Tuning a minibinder against the C-terminal domain of CinA

The target is the C-terminal domain of CinA type S from Klebsiella pneumoniae. Its site combines a beta strand available for backbone pairing with largely hydrophobic helical surfaces on either side. Every structure and binding outcome here is a computed prediction, and none comes from an assay.

Target sequence: MTDSELMQLSEKIGRALKARGATVTTAESCTGGWIAKAITDIAGSSAWFERGFVTYSNEAKSQMIGVSEATLRDNGAVSEPVVVEMAIGALRAARADYAISVAASPGRMAAASKSRSARYGSASPA

Starting minibinder, 63 residues: MRDVEEQIAVIALRNSDTPTVPQVSIDDDGEPRFSPVGGDRVRDVFDEEDREILELLAYLAHR

Structure prediction before any mutation:
């Protein structure tokens, strides 16, 4: 998605939320907060986006938006159960109508250097 | 060997009972797809205005 397409998308989101008188929040892990950034690039976005949560550590997820420590321990931070709890926790904490929750794994992308190294020395002729 | 889905995105809606939390993805044709989380039926729990907003948010979540 291009930057222009992203701006158009964010404008459409803002219009739809404003027309309904609704608000959105975010719970982001390992995204750098780019979802909130995209939303807030739109002039007047404070009308539908009052706050977002960027939670990197498991402790932050628990303390800020109420993700269960057991869920984090049992499933890992980049997991469906955790992302669901992040969304519900953010929705409740922000008193919003919608919550976007995203968890991404930079460890898997960082470990992609192993995959690139494996590509050089993979099972074919290595 | 490209990575499979490295991020998980869901969208929660404030409903009257329990928040509806579909898992969202973008298919090969660029269309939003919603799947149940925890066995809930996604289609049966939100209206057309919610669907419009959910589809837009799904594109943002998978940016």
């Amino acid at each position: 998605m291009t930057d222009s397409e992203l701006m158009q998308l964010s404008e459409k989101i803002g219009r739809a939320l404003k027309a309904r008188g609704a608000t959105v929040t975010t719970a982001e892990s390992c995204t750098g907060g780019w979802i909130a950034k995209a939303i807030t690039d739109i002039a007047g976005s404070s009308a539908w986006f009052e706050r977002g949560f960027v939670t990197y550590s498991n402790e932050a997820k628990s303390q800020m938006i109420g993700v269960s420590e057991a869920t984090l321990r049992d499933n890992g931070a980049v997991s469906e159960p955790v992302v669901v709890e992040m969304a519900i926790g953010a929705l409740r904490a922000a008193r919003a109508d919608y919550a976007i929750s995203v968890a991404a794994s930079p460890g898997r992308m960082a470990a992609a250097s192993k995959s690139r190294s494996a590509r050089y020395g993979s099972a074919s002729p290595a | 060997m490209r990575d499979v889905e490295e991020q998980i995105a869901v969208i929660a809606l404030r409903n009257s009972d329990t928040p509806t939390v579909p898992q969202v993805s973008i298919d090969d044709d660029g269309e939003p797809r919603f799947s149940p989380v925890g066995g809930d039926r996604v289609r049966d729990v939100f209206d057309e205005e919610d669907r419009e907003i959910l589809e837009l948010l799904a594109y943002l979540a998978h940016r």

In the starting model, the binder's first strand pairs with the target strand from D97 to A103. Its two strands also rest against the target helix running from E80 to R92, while its own helix lies across target L9, I13 and Y98. Each candidate is built on the running best, and its mutations are kept only if it comes out ahead.

We begin with E6Q and E52Q. Binder E6, in a loop, makes a backbone hydrogen bond with target S105, and E52, on the helix, has no lasting contact. The predicted binding call is no real change. Q6 keeps the bond and Q52 stays free, as one might expect when neither side chain has a partner.

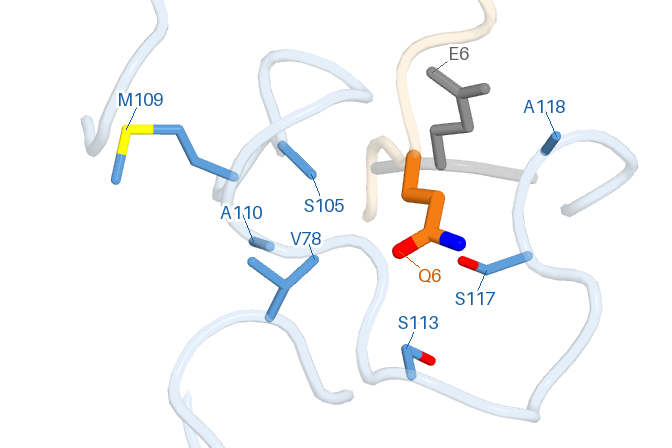
E6Q near target S105 and M109, with the old side chain in gray, the new one in orange and target residues in blue. Here and below, any dashes link polar atoms that lie close in one sampled model; the text goes by what most predictions agree on, which may be fewer bonds.

Next come L57M and L60K on the binder helix. L57 sits against target I13, V24, Y98 and I100, and L60 against target L9, I13, I35 and I39. Predicted affinity is far lower than for the running best, and the model cannot place the binder with confidence. Burying a charged lysine among hydrophobic side chains is the likely problem, though the methionine may contribute.

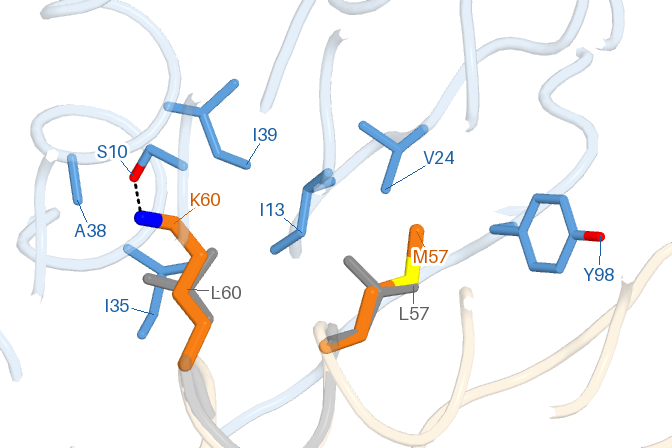
L60K and L57M with target I13, V24, I35, I39 and Y98.

The third candidate combines A9M, E52W and Y59W. Binder A9 only grazes target V83, S101 and V102, E52 is free, and Y59 leans on target L9. The mutations are predicted to destabilize the complex. M9 reaches target V102, W52 brushes target A16, W59 stays on target L9, and binder V10 picks up target A87. These added contacts do not explain the loss.

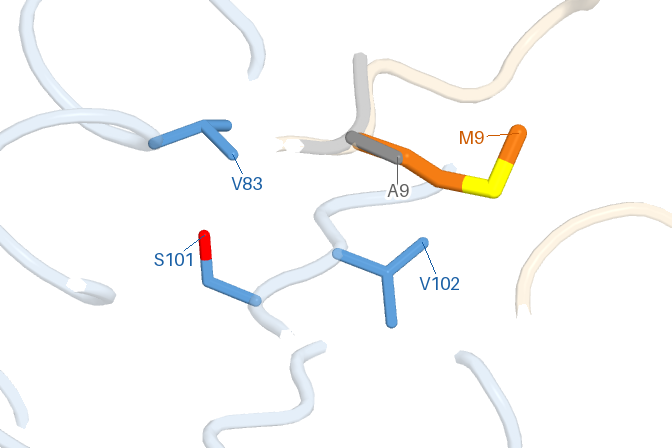
A9M beside target V83, S101 and V102.

P19I changes the binder's second strand, where the proline touches target I88 and L91. The predicted verdict is an improved binder, and it becomes the running best. I19 keeps both neighbors and adds target R92, although binder R14 loses some contact with target D97. A branched hydrophobic side chain probably covers this helix face more fully, and isoleucine generally suits a strand better than proline.

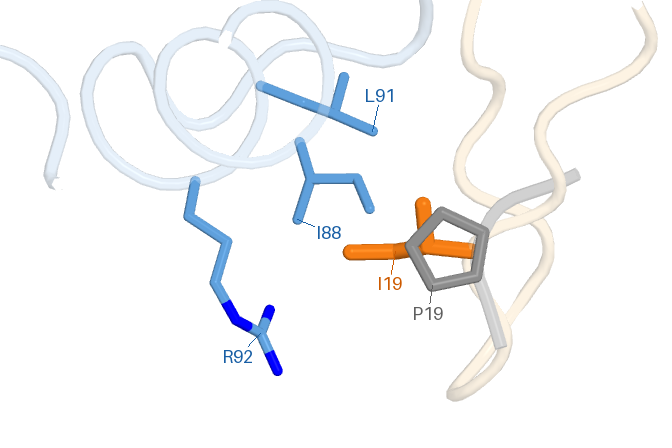
P19I with target I88, L91 and R92.

R2E and A9V pair a loop arginine that has no stable partner with the alanine skimming the target strand. The computed call is a loss. V9 meets target V102 and binder V10 and R14 gain contacts, but binder I19 comes away from target I88, L91 and R92. E2 touches nothing, so the valine is the likelier cause, perhaps by nudging the paired strands.

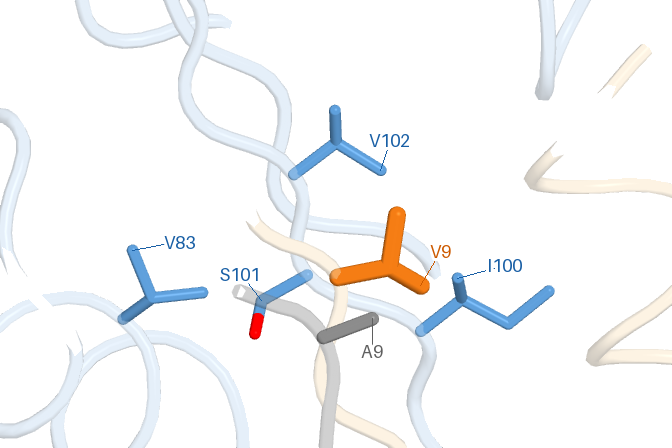
A9V near target V83, S101 and V102.

D47S and D50F replace two binder aspartates that form salt bridges with target R20; D50 also hydrogen-bonds to target Y98. Modelled affinity is far lower, and the binder shifts position. S47 has no partner, F50 lands on target W34 and I35, and binder E49 and I53 lose their hold around target A16, L17 and R20. The acidic cluster probably helps fix where the helix sits.

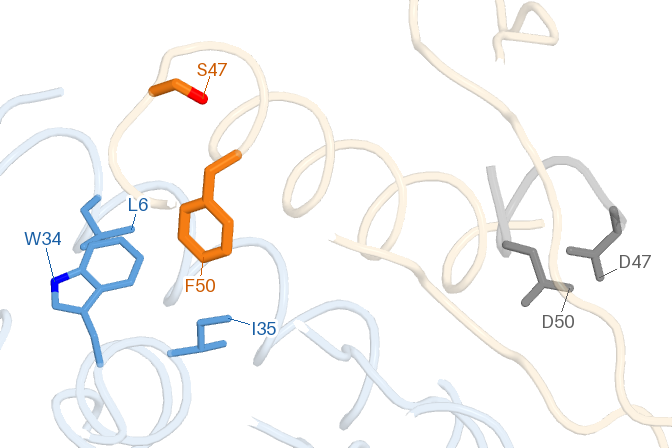
D50F and D47S with target L6, W34 and I35, the old binder overlaid on the new pose.

R2D, on its own, reverses the charge of the unattached loop arginine. It is predicted to leave the complex about as stable as before. D2 finds no partner either. This tolerance of an acid strengthens the suspicion that A9V caused the loss when it came with R2E.

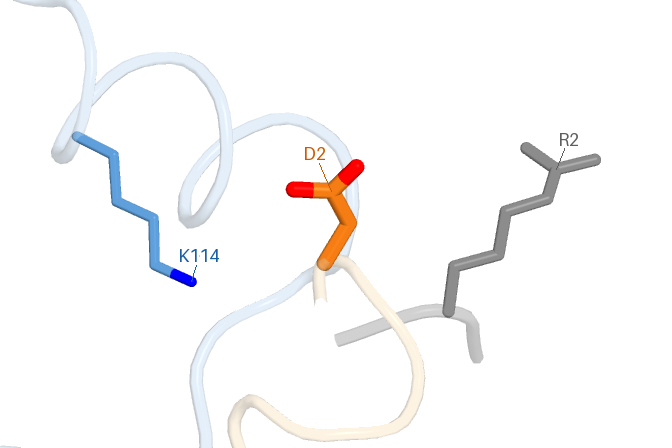
R2D near target K114, the old binder overlaid on the new pose.

Now we try L13A and L60Y. Binder L13 touches target Y98, and L60 fills the patch around target L9, I13, I35 and I39. The prediction is a roughly equivalent binder. A13 still reaches target Y98. Y60 adds target L6, W34 and I100 and hydrogen-bonds to target S10, while binder L57 loses target I100. The patch seems to accept a large uncharged ring, though any benefit could be masked by L13A.

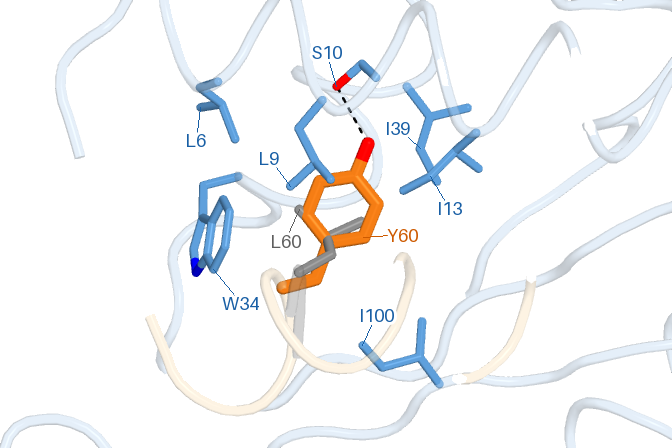
L60Y among target L6, L9, S10, I13, W34, I39 and I100.

A9G and I11R both alter the pairing strand, where binder A9 lightly touches target V83, S101 and V102, and I11 skims target A99. The predicted call is a loss. Both new residues remain marginal contacts, and binder A12 leaves target A87. Glycine's flexibility may loosen the strand, and arginine is a weaker strand former than isoleucine, but the two effects cannot be separated.

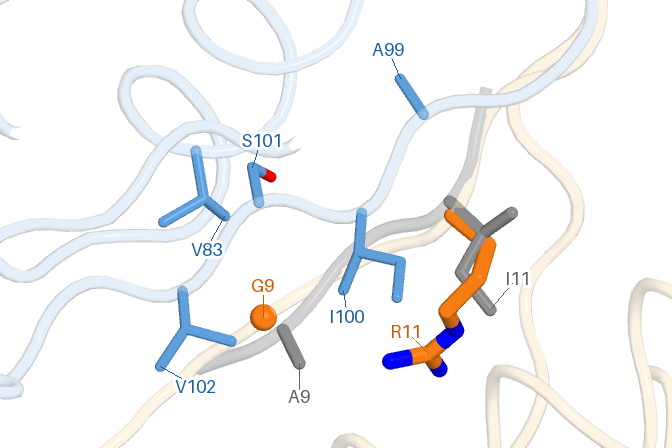
A9G and I11R along target A99, I100, S101 and V102, with target V83.

D3E and Q7R sit in the binder's opening loop. D3 brushes target G107 and A110, and Q7 lies against target V102 and A104. Predicted affinity is similar to that of the running best. E3 keeps only a faint contact with target G107, and R7 only the one with target V102. Longer charged side chains apparently find little to use here.

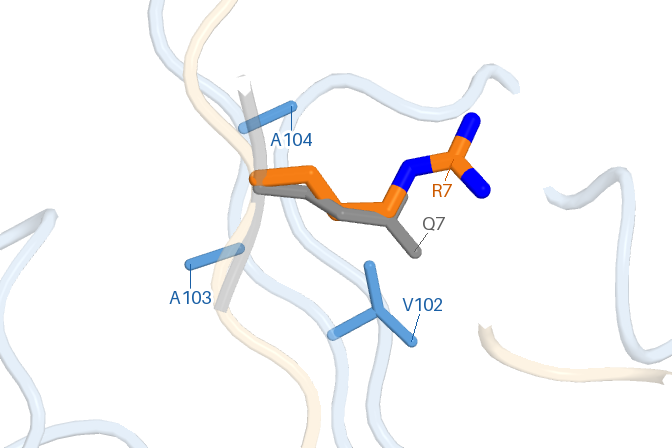
Q7R beside target V102, A103 and A104.

The next candidate carries A9L, L57K and R63E. Binder A9 is at the strand pairing, L57 nestles among target I13, V24, Y98 and I100, and R63 touches target M1, L6 and W34. The set is predicted to destabilize the complex severely, leaving no reliable placement. Lysine in a hydrophobic pocket is an obvious suspect, but position 9 has also changed in several losing candidates, and R63E may play a part.

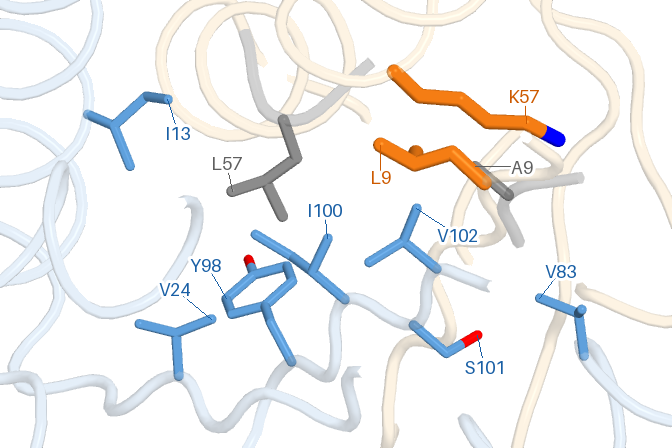
A9L and L57K with target I13, V24, V83, Y98, I100 and V102.

E6G, Y59R and R63Q follow. Binder E6 bonds through its backbone to target S105, Y59 rests on target L9, and R63 on target M1, L6 and W34. The computed verdict is an improved binder, so all three join P19I in the running best. G6 keeps the backbone bond, R59 stays on target L9, and Q63 retains target M1 and W34. The contacts offer no explanation for the gain, and no single mutation can claim it.

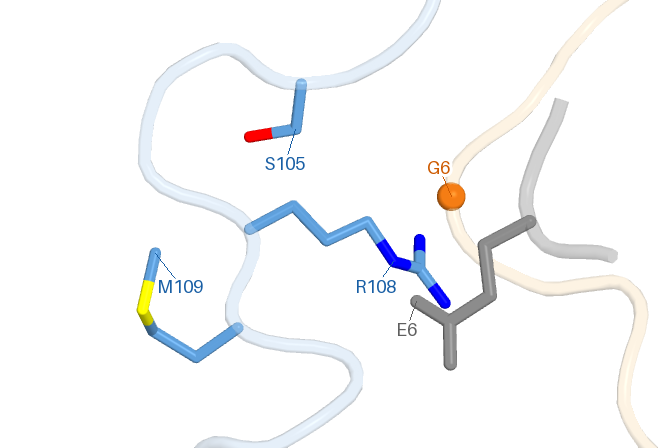
E6G near target S105, R108 and M109.

V10I and L13V are conservative strand mutations. Binder V10 touches target V83 and V84 and pairs with the backbone of target S101, while L13 touches target Y98. The predicted call is essentially no change. I10 extends to target A87 and V13 keeps target Y98, but binder G6 loses its bond to target S105. Both positions appear to tolerate modest changes in hydrophobic size.

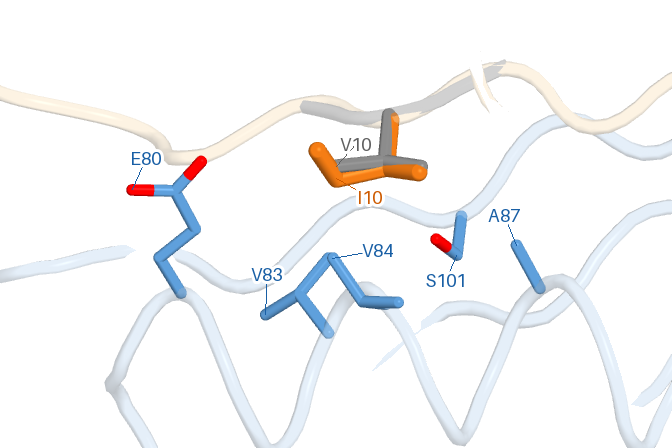
V10I with target V83, V84, A87 and S101.

V10I and L13V return, this time with V21P. Their original contacts are as just described, and binder V21 sits on target V84 and I88. Predicted affinity is lower than for the running best. P21 moves toward target I88 and L91, binder I19 loses both, and binder A12 loses target A87. Since the other two mutations were neutral together, the proline is implicated, probably because it distorts the second strand.

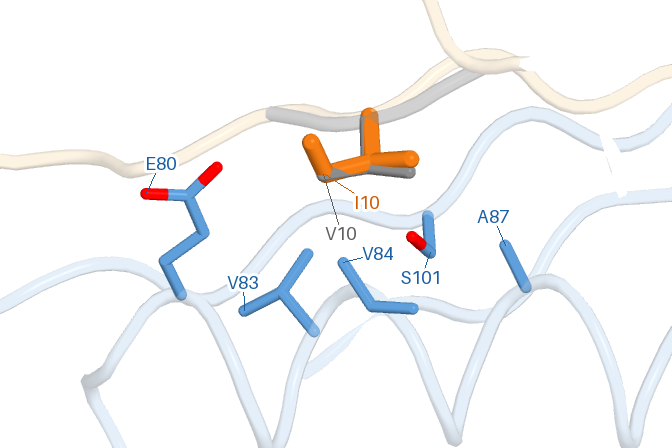
V10I with target E80, V83, V84, A87 and S101.

I8L changes a binder residue tucked against target V78, S79, E80 and V83, with a backbone bond to target A103. The model leaves the stability of the complex about unchanged. L8 gives up target E80 and keeps the rest, suggesting that either aliphatic shape will do.

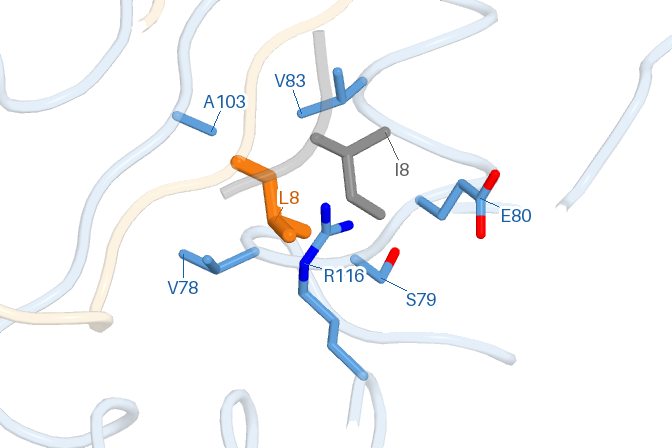
I8L among target V78, S79, E80, V83 and A103.

Then come R2K, E5D and E49Q. Binder R2 and E5 lack steady partners, while E49 lies against target R20 and forms a salt bridge with it. The predicted verdict is an equivalent binder. K2 stays free, D5 grazes target R108, and Q49 still touches target R20 without the bridge. Binder D47 and D50 probably supply enough negative charge by themselves.

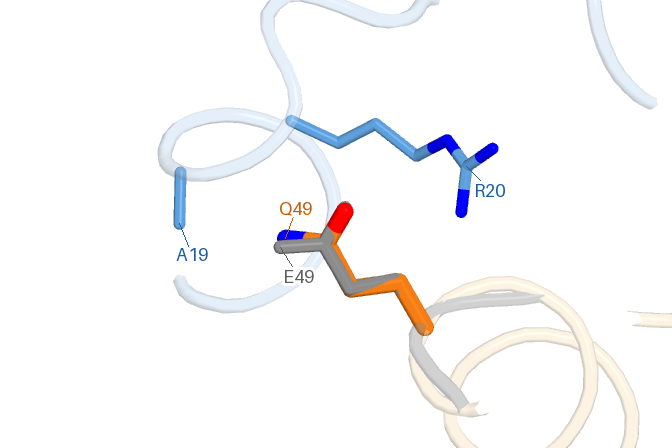
E49Q beside target A19 and R20.

Another candidate combines R2Q, I53L and Q63L. Binder R2 is unattached, I53 contacts target A16, L17 and Y98, and Q63 contacts target M1 and W34. The computed call is a loss. Q2 stays free and L63 keeps the same neighbors, but L53 trades target A16 for R20. Binder D47 and E49 both lose their salt bridges to that arginine, though E49 gains a backbone hydrogen bond. The leucine may be crowding the charged cluster, but it is not tested alone.

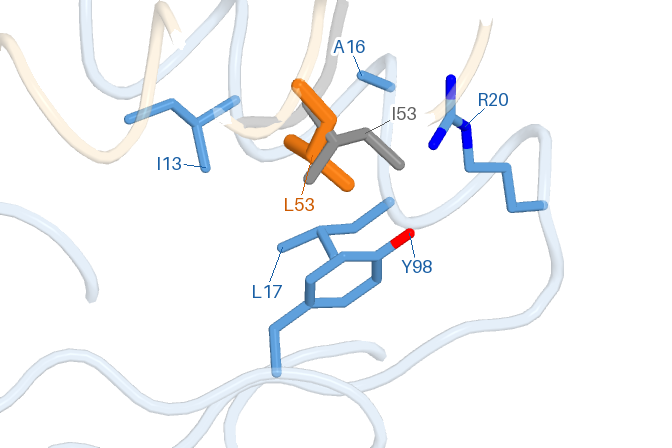
I53L with target A16, L17, R20 and Y98.

Q7R and V10I are now tried together. In the running best, binder Q7 touches only target V102, and V10 sits on target V83 and V84. Modelled affinity is similar. R7 adds target W34 and M109, I10 adds target A87, and binder L60 loses a contact with target W34. Once again, a wider reach does not bring a predicted gain.

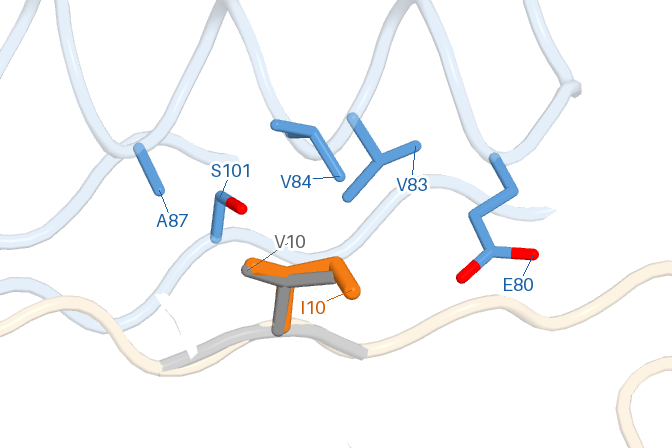
V10I near target V83, V84, A87 and S101.

Q7L and P22V replace the binder glutamine on target V102 and a second-strand proline with no regular target contact. The pair is predicted to stabilize the complex, and both are kept. L7 covers target V102 and A104, while V22 stays off the target. The loop resettles: binder R2 meets target W34, V4 meets target A104, and E5 takes over from G6 in bonding to target S105. Binder I8 and R14 lose their links to target E80 and A96, respectively. Leucine plausibly suits this nonpolar spot and valine may steady the strand, so the credit could belong to either.

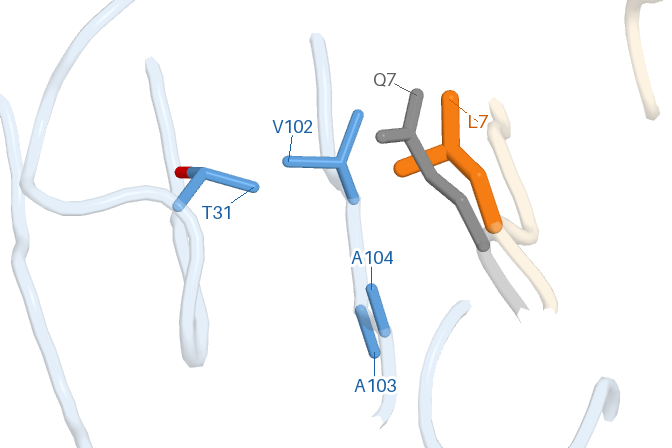
Q7L with target T31, V102, A103 and A104.

That candidate is the overall best. It carries E6G, Q7L, P19I, P22V, Y59R and R63Q, has a confidently modelled interface, and is predicted to bind far better than the starting design.

Final sequence: MRDVEGLIAVIALRNSDTITVVQVSIDDDGEPRFSPVGGDRVRDVFDEEDREILELLARLAHQ

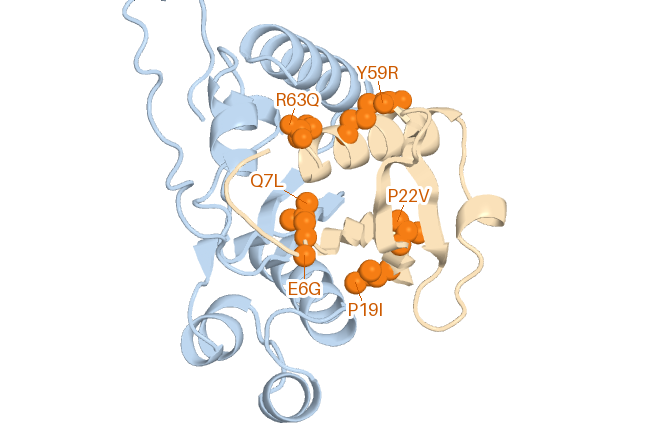
The final complex, with the target in pale blue, the binder in pale orange and side chains that differ from the start as orange spheres.

So what does this target want? The predictions favor a binder strand whose positions 8, 10, 12 and 14 pair with the backbone of target A103, S101, A99 and D97. Aliphatic side chains suit binder positions 8 and 10, and alanine is the safest choice at 9, since every replacement, larger or smaller, appeared in a losing candidate. They also favor branched hydrophobic residues at binder 19 and 21, facing target V84, I88 and L91, and no proline at either. Isoleucine at 19 is the only gain traced to a single mutation; leucine at 7 and valine at 22 are favored as a pair.

On the binder helix, the predictions favor isoleucine at 53, leucines at 56 and 57, and leucine or tyrosine at 60, covering the hydrophobic surface around target I13 and Y98. Target R20 is best met by aspartates at binder 47 and 50, while the charge at 49 looks dispensable. The things to avoid are lysine at binder 57 or 60, removing both aspartates, and bulk that adds one contact while pulling established ones away.